# Minibinder mutations against a heme NO-binding domain-containing protein

The target was a heme NO-binding domain-containing protein from Gammaproteobacteria.

Target sequence: MYGLINKSLKAMITENHGADCWNKIFEASGVSVDSFVSMQQYDDQVTYALVGAASEQLNASPAECLDAFGYYWATVVAPESYGLLLDSTGSNLLEFLQHTNDLHDRITSTFIGYTPPYFEVSNNDNRVALRYESKREGLTPFVIGVIKGLAKRFGSTLTFEPVEKVQVSQGETSVIHFVIH

Starting minibinder: QEFFPDNPFESLMLGFMLIMAEKGDYSMIAALIKTMSKEDRKVFKEFLEEHAHIDEDIRIILRILKEVDQ

A model of the two together, with the target as the first chain:
Amino acid sequence: MYGLINKSLKAMITENHGADCWNKIFEASGVSVDSFVSMQQYDDQVTYALVGAASEQLNASPAECLDAFGYYWATVVAPESYGLLLDSTGSNLLEFLQHTNDLHDRITSTFIGYTPPYFEVSNNDNRVALRYESKREGLTPFVIGVIKGLAKRFGSTLTFEPVEKVQVSQGETSVIHFVIH
Amino acid sequence: QEFFPDNPFESLMLGFMLIMAEKGDYSMIAALIKTMSKEDRKVFKEFLEEHAHIDEDIRIILRILKEVDQ
């Protein structure tokens, strides 16, 4: 995963629970370095080890940790790093989410054979289905947290419905259902 | 394997820059690059150099990045 994820996880834990809590989580994780470069790729086990250690130290499930992290990412990290993108992409949550299909299509049209983590947004009368596909497992709670944080940014109120898990041989495919009020 | 961001939200930044390059909005691309740390620009530059042969819009983004770094 990119170092922005690990760097943002460190920042969230430090801000919400203090540096001593971060140091305990870092030590418990067995990760060798805690200085992350946002655009650098790191082994996925770095992120999973940090989430696992955070789950243990904070007495929260891994899913609860990832949801909180996705929310922090959307409300703190993304505005700082991608504020111009967020401001340019849409005036409301639905418009922003629908525009992301075009951005994804532009990437896949340029890089033939590239299989990024995929999301596709459909809407029917403010009932939204976000299809999330990744070669990684266990990150659906993070995506839900990001959606919650984006909703706060755009001033939208959401009601989440049960996640539809799609059976796949490898990775994860989830359909995240919510109503925009 | 492939260099592309595995975070779906990070890949949106590259997609946006490619659309801006296609539309000729070079000032927006420069503004986004200026929000990146020097460490992040170095990694991104290496990525753009590796893929510069694929697409003219990648070459445009790389040129803008080099100008910002000066």

All structures and outcomes were computed rather than measured, with each effect judged at the predicted binding interface.

## The first helix and the loop before it

Candidate 1 carried p.Pro8Ile and p.Leu18Asn. In the starting binder, Pro8 lay against target Pro117, Phe119 and Tyr132, and Leu18 against target Arg106 and Ile107. The candidate ranked worse, leaving the starting design as the incumbent. Its placement was too uncertain to assign contacts, so neither mutation could be singled out.

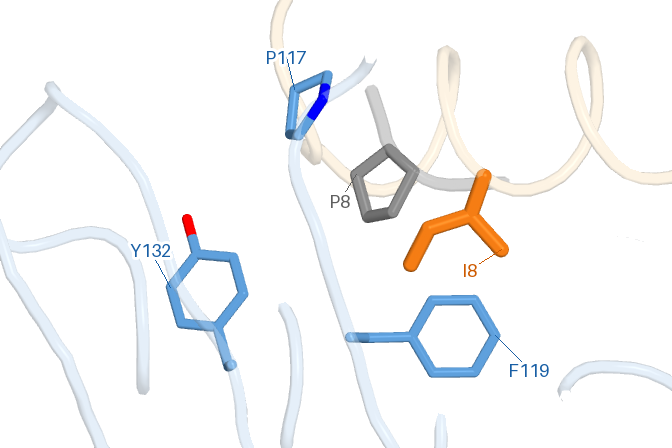
Mutation p.Pro8Ile near target Pro117, Phe119 and Tyr132, with the old side chain gray, the new one orange and target residues blue. Only one of the repeated predictions is pictured each time, with dashes for its possible hydrogen bonds; some don't hold up in repeat predictions, and the text doesn't count them.

Candidate 2 introduced p.Ile19Met, where isoleucine touched target Leu103 and Arg106. The mutation was predicted to be neutral and was not kept. Methionine reached the same partners, suggesting that either nonpolar chain could cover this patch.

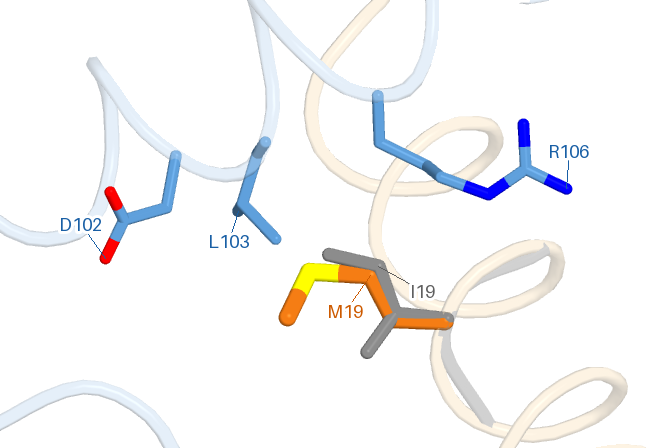
Mutation p.Ile19Met with target Asp102, Leu103 and Arg106.

In candidate 3, p.Phe16Gln removed a ring resting on target Leu85, Ser88 and Leu103. It ranked about level with the incumbent, which stayed. Glutamine retained both leucine contacts and hydrogen-bonded to target His99, perhaps offsetting the lost aromatic surface.

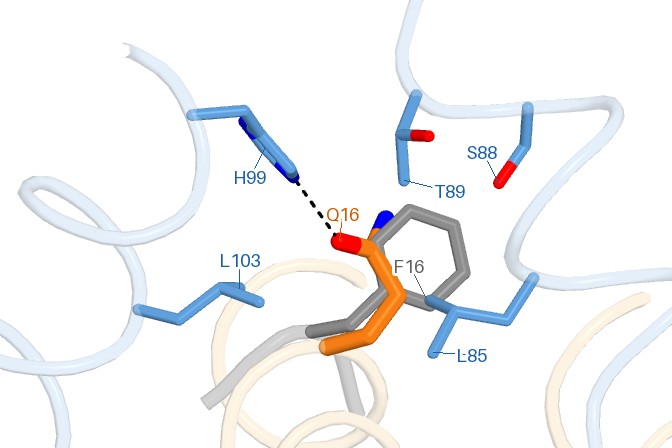
Mutation p.Phe16Gln with target Leu85, Ser88, His99 and Leu103.

Candidate 4 combined p.Asp6Glu, p.Asn7Asp and p.Asp40Met. Asp6 had touched target Pro117 and formed salt bridges with Lys135 and Arg136, Asn7 had only grazed the target, and Asp40 had hydrogen-bonded to the backbone of target Ser38 and Met39. This candidate ranked far higher and became the incumbent.

Glu6 kept the Arg136 bridge and met target Met1 and Ile5, while Met40 made little contact. Asp7 settled against target Trp73 and Tyr82, hydrogen-bonding to the latter, and binder Phe9 gained target Ala78 and Tyr82. A better seating of the start of the helix may explain the gain, though no mutation was tested alone.

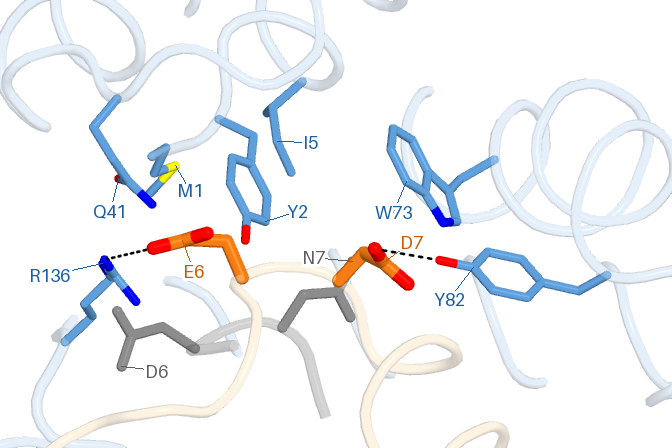
Mutations p.Asp6Glu and p.Asn7Asp with target Met1, Ile5, Trp73, Tyr82 and Arg136.

Candidate 5 applied p.Phe16Gln to this incumbent, in which the ring still touched target Leu85, Ser88 and Leu103. The mutation was predicted to be deleterious and was dropped. Glutamine again bonded to target His99, but binder Pro8 lost target Phe142 and binder Glu39 lost its hydrogen bond to the backbone of target Met39. With similar local contacts in both candidates, the cost seemed to depend on the surrounding design.

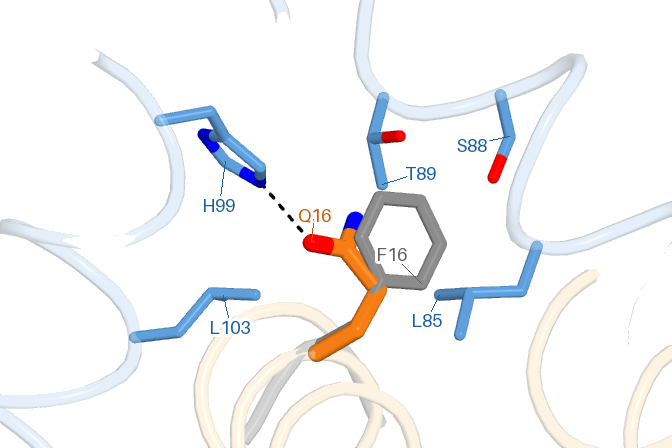
Mutation p.Phe16Gln with target Leu85, Ser88, Thr89, His99 and Leu103.

## The N-terminal loop and the second helix

Candidate 6 paired p.Phe4Gln with p.Ala31Met. Phe4 lay against target Tyr114, and Ala31 only brushed target Leu84. The pair ranked lower and was discarded. Gln4 made only faint contact with target Tyr2 and Gln41, and Met31 gained nothing on Leu84, so the aromatic contact was probably given up without compensation.

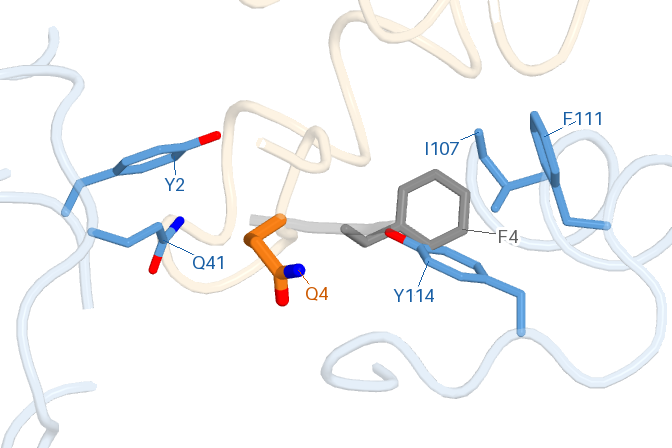
Mutation p.Phe4Gln with target Tyr2, Gln41 and Tyr114.

Candidate 7 carried p.Glu2Ser, p.Glu6Gln and p.Leu32Glu. The binder's Glu2 and Glu6 formed salt bridges with target Lys135 and Arg136, respectively, and its Leu32 touched target Leu84 and Leu85. It ranked far worse than the incumbent, which was retained. Ser2 had no stable partner, Gln6 held Arg136 by a hydrogen bond instead, and Glu32 bonded to the Leu85 backbone. Losing the charge pairs and placing a carboxylate beside leucines could each have contributed.

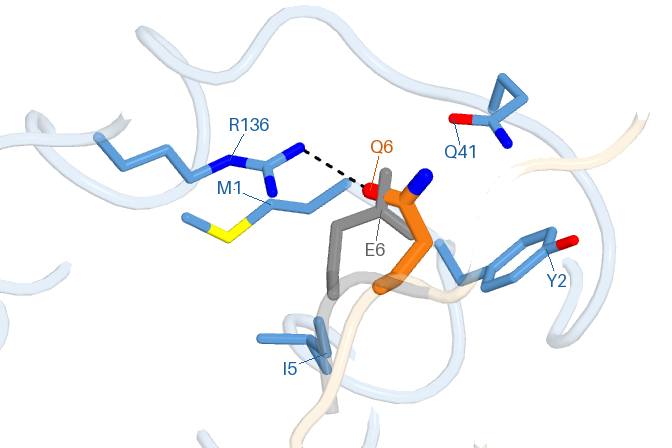
Mutation p.Glu6Gln with target Met1, Tyr2, Ile5 and Arg136.

## The first and third helices

In candidate 8, p.Leu12Asp replaced a leucine touching target Thr100 and Leu103, and p.Gly15Ser replaced a glycine with little target contact. Together they were predicted to be deleterious and were not adopted. Asp12 kept only Leu103, while Ser15 touched that residue and hydrogen-bonded to its backbone. The cost of shielding a charge from water plausibly outweighed the new bond.

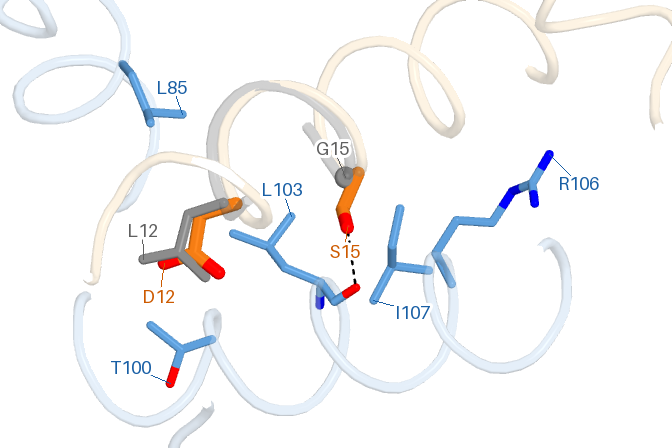
Mutations p.Leu12Asp and p.Gly15Ser with target Thr100, Leu103, Arg106 and Ile107.

Candidate 9 joined p.Glu6Asp to p.Phe9Asn. Glu6 touched target Met1 and Ile5 and paired with Arg136, while Phe9 filled a pocket of target Trp73, Ala78, Tyr82, Leu86, Val146 and Leu150. The candidate ranked far lower and was set aside. Asp6 bridged to target Lys135 and Arg136, but Asn9 reached only Tyr82, and binder Asp7 lost its bond to that tyrosine. Vacating the hydrophobic pocket seemed the likelier cause, although it was not isolated.

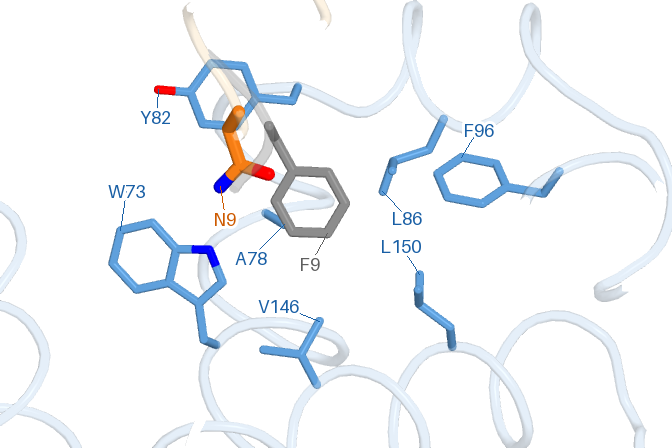
Mutation p.Phe9Asn with target Trp73, Ala78, Tyr82, Leu86, Val146 and Leu150.

Candidate 10 altered the third helix with p.Met40Glu and p.Val43Ile. Met40 skimmed target Met39, Ser81 and Tyr82, and Val43 rested on target Met39. It ranked worse, and the incumbent stood. Both new side chains touched that methionine, but binder Glu39 lost its hold on it. Adjacent negative charges at binder positions 39 and 40 may have unsettled the local fit.

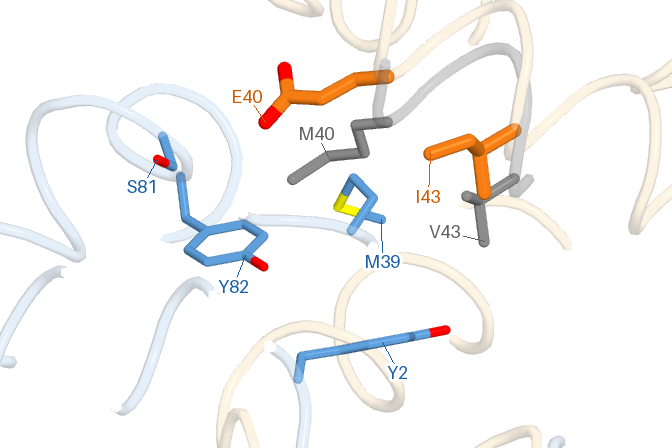
Mutations p.Met40Glu and p.Val43Ile with target Met39, Ser81 and Tyr82.

Candidate 11 brought together p.Pro8Leu and p.Glu10Arg. Pro8 contacted target Phe119 and Phe142, whereas Glu10 only grazed target Tyr2, Met39 and Tyr82. The combination was predicted to be neutral and was not carried forward. Leu8 kept Phe119 and Arg10 lay against both tyrosines, but binder Glu6 lost its salt bridge and binder Asp7 its bond to Tyr82. These gains and losses may have cancelled.

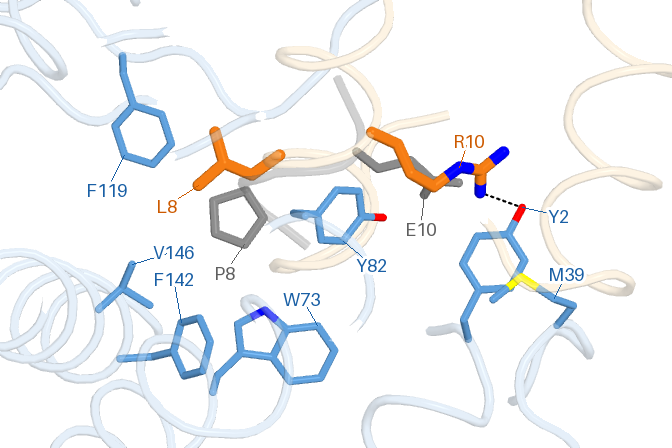
Mutations p.Pro8Leu and p.Glu10Arg with target Tyr2, Tyr82, Phe119 and Phe142.

## The N-terminal loop and the helical faces

Candidate 12 made the single mutation p.Pro5Met, at a loop residue in marginal contact with target Tyr2 and Pro117. It ranked better and took over as the incumbent. Met5 reached target Phe111 and Tyr114, and binder Phe3 and Glu10 gained hydrogen bonds to target Tyr2. A long, flexible nonpolar chain probably suited this aromatic patch, and removing proline may also have freed the loop.

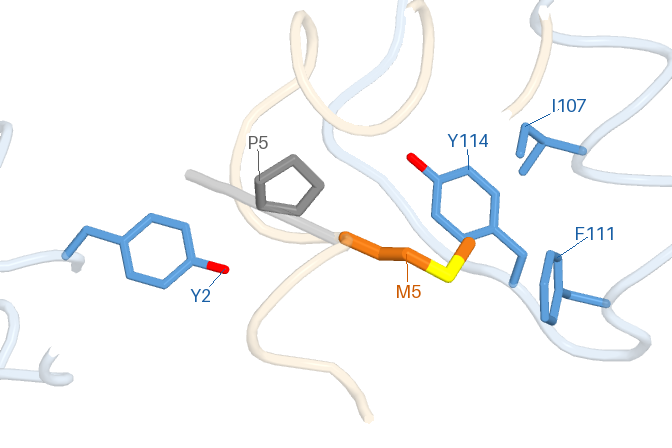
Mutation p.Pro5Met with target Tyr2, Ile107, Phe111 and Tyr114.

Candidate 13 comprised p.Ile19Met, p.Glu22Arg and p.His51Tyr. Ile19 touched target Leu103 and Arg106, Glu22 formed a salt bridge with that arginine, and His51 lay on target Phe111. The set ranked far lower and was abandoned. Met19 added target Asp102 and Tyr51 kept Phe111, but Arg22 put a positive charge next to Arg106. Repulsion was the most plausible cause, particularly as p.Ile19Met alone had been neutral in the starting design.

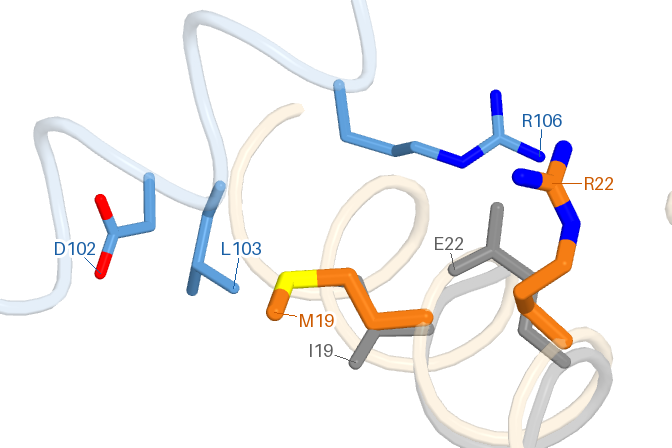
Mutations p.Ile19Met and p.Glu22Arg with target Asp102, Leu103 and Arg106.

Candidate 14 coupled p.Glu10Ala with p.Ser11Tyr. Glu10 was hydrogen-bonded to target Tyr2, and Ser11 made only slight contact with target Ile107 and Tyr114. The pair was predicted to be beneficial and gave a new incumbent. Ala10 sat against target Tyr82, while Tyr11 hydrogen-bonded to target His104 and nestled among Ile107, Pro116 and Pro117. The ring appeared to fill space that serine had left empty, although the two mutations were not separated.

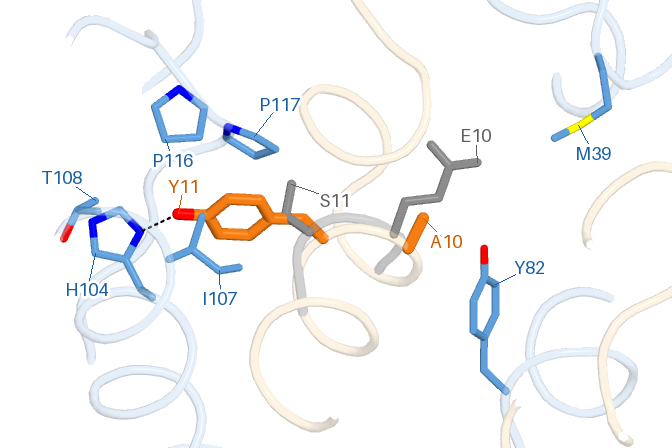
Mutations p.Ser11Tyr and p.Glu10Ala with target Tyr82, His104, Ile107, Pro116 and Pro117.

Candidate 15 carried p.Gln1Met and p.Asp7Ala. Gln1 made a backbone hydrogen bond with target Tyr2, and Asp7 a hydrogen bond with target Tyr82. It ranked far worse, leaving the incumbent in place. Met1 of the binder scarcely reached target Tyr114, Ala7 lay against Tyr2, and binder Pro8 moved from target Phe119 toward Ile5 and Trp73. The lost bonds may have positioned the loop and the start of the helix.

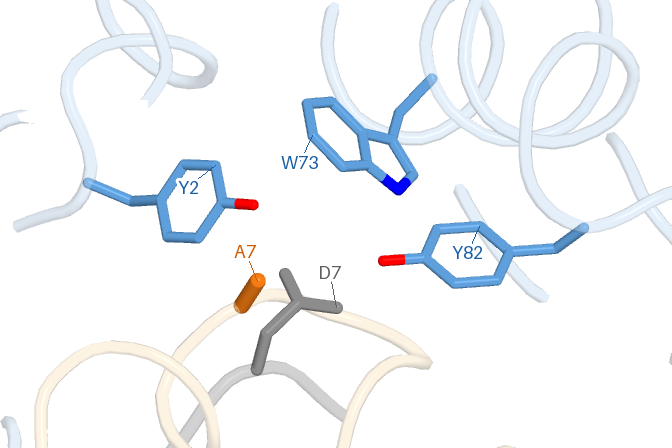
Mutation p.Asp7Ala with target Tyr2, Trp73 and Tyr82.

Candidate 16 combined p.Phe9Leu and p.Asp55Ala. Phe9 occupied the target pocket stretching from Trp73 to Leu150, and Asp55 formed a salt bridge with target Arg106 and a hydrogen bond with Thr110. The mutations were predicted to be deleterious and were not retained. Leu9 touched only target Trp73 and Tyr82, and Ala55 hardly met Thr110. Either an underfilled pocket or the missing polar bonds could account for the decline.

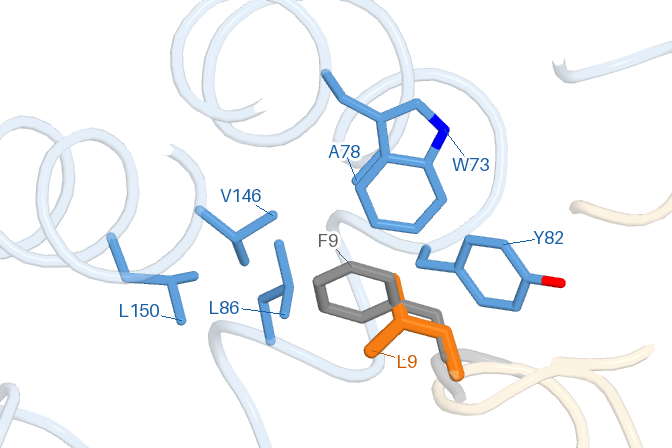
Mutation p.Phe9Leu with target Trp73, Ala78, Tyr82, Leu86, Val146 and Leu150.

In candidate 17, p.Val43Leu enlarged a side chain resting on target Met39. It ranked much the same as the incumbent and did not replace it. Leucine touched the same methionine, so the extra bulk apparently found little more to cover.

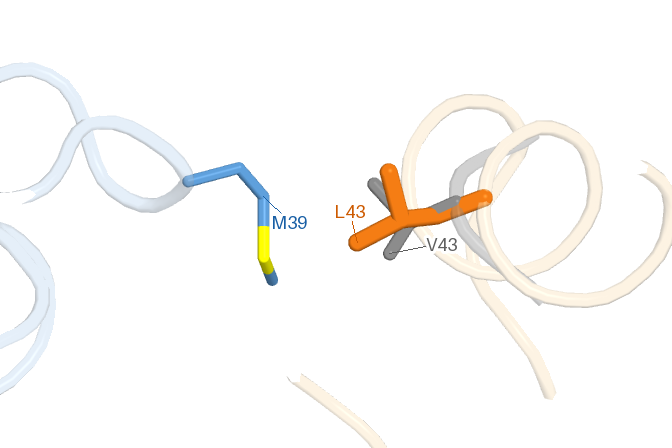
Mutation p.Val43Leu with target Met39.

Candidate 18 paired p.Leu12Ile with p.Phe16Leu. Leu12 contacted target Thr100 and Leu103, and Phe16 target Leu85, Ser88 and Leu103. It ranked far lower and was discarded. Ile12 added target Phe96, but Leu16 touched only target Thr89, and binder Gln1 and Phe3 lost their backbone bonds to target Tyr2. Although both mutations kept the surface nonpolar, their different shapes may have shifted the helix and its loop.

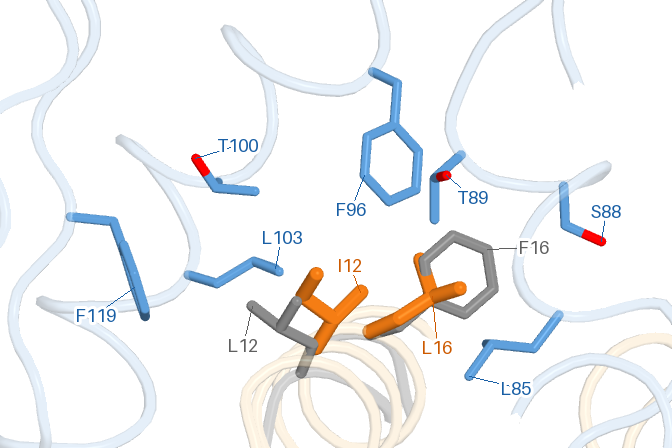
Mutations p.Leu12Ile and p.Phe16Leu with target Leu85, Thr89, Phe96, Thr100 and Leu103.

## The interface as a whole

Candidate 14 was the best overall, carrying p.Pro5Met, p.Asp6Glu, p.Asn7Asp, p.Glu10Ala, p.Ser11Tyr and p.Asp40Met. It ranked far higher than the starting design, and its interface was predicted with confidence.

Final minibinder: QEFFMEDPFAYLMLGFMLIMAEKGDYSMIAALIKTMSKEMRKVFKEFLEEHAHIDEDIRIILRILKEVDQ

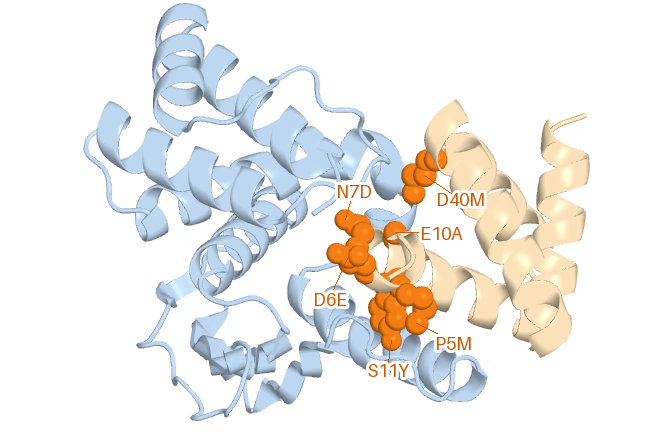
The whole final complex, with the target pale blue, the binder pale orange and side chains that differ from the start as orange spheres.

The predictions favored a largely nonpolar first helix, with binder Phe9 filling the pocket lined by target Trp73, Tyr82, Val146 and Leu150, and binder Leu12 and Phe16 covering target Leu103. They also favored large side chains where contact had been slight: binder Met5 against target Phe111 and Tyr114, and binder Tyr11 beside target His104 and Pro117. Of these two, only Met5 was tested alone.

Around this core, the preferred designs kept binder Asp7 as a hydrogen-bond partner for target Tyr82, and acidic binder residues at 22, 55 and 57 around target Arg106. Binder Leu32 supplied nonpolar cover for target Leu84 and Leu85. Binder positions 19 and 43 each accepted another aliphatic side chain without gain.

The predictions argued against smaller side chains at binder position 9, negative charge at 12 or 32, positive charge facing target Arg106, and loss of the hydrogen-bonding group at 7. Most of these cautions were inferred from combined mutations. Glutamine at binder position 16 was tolerated in one design but not another, so the ring there remained the safer choice.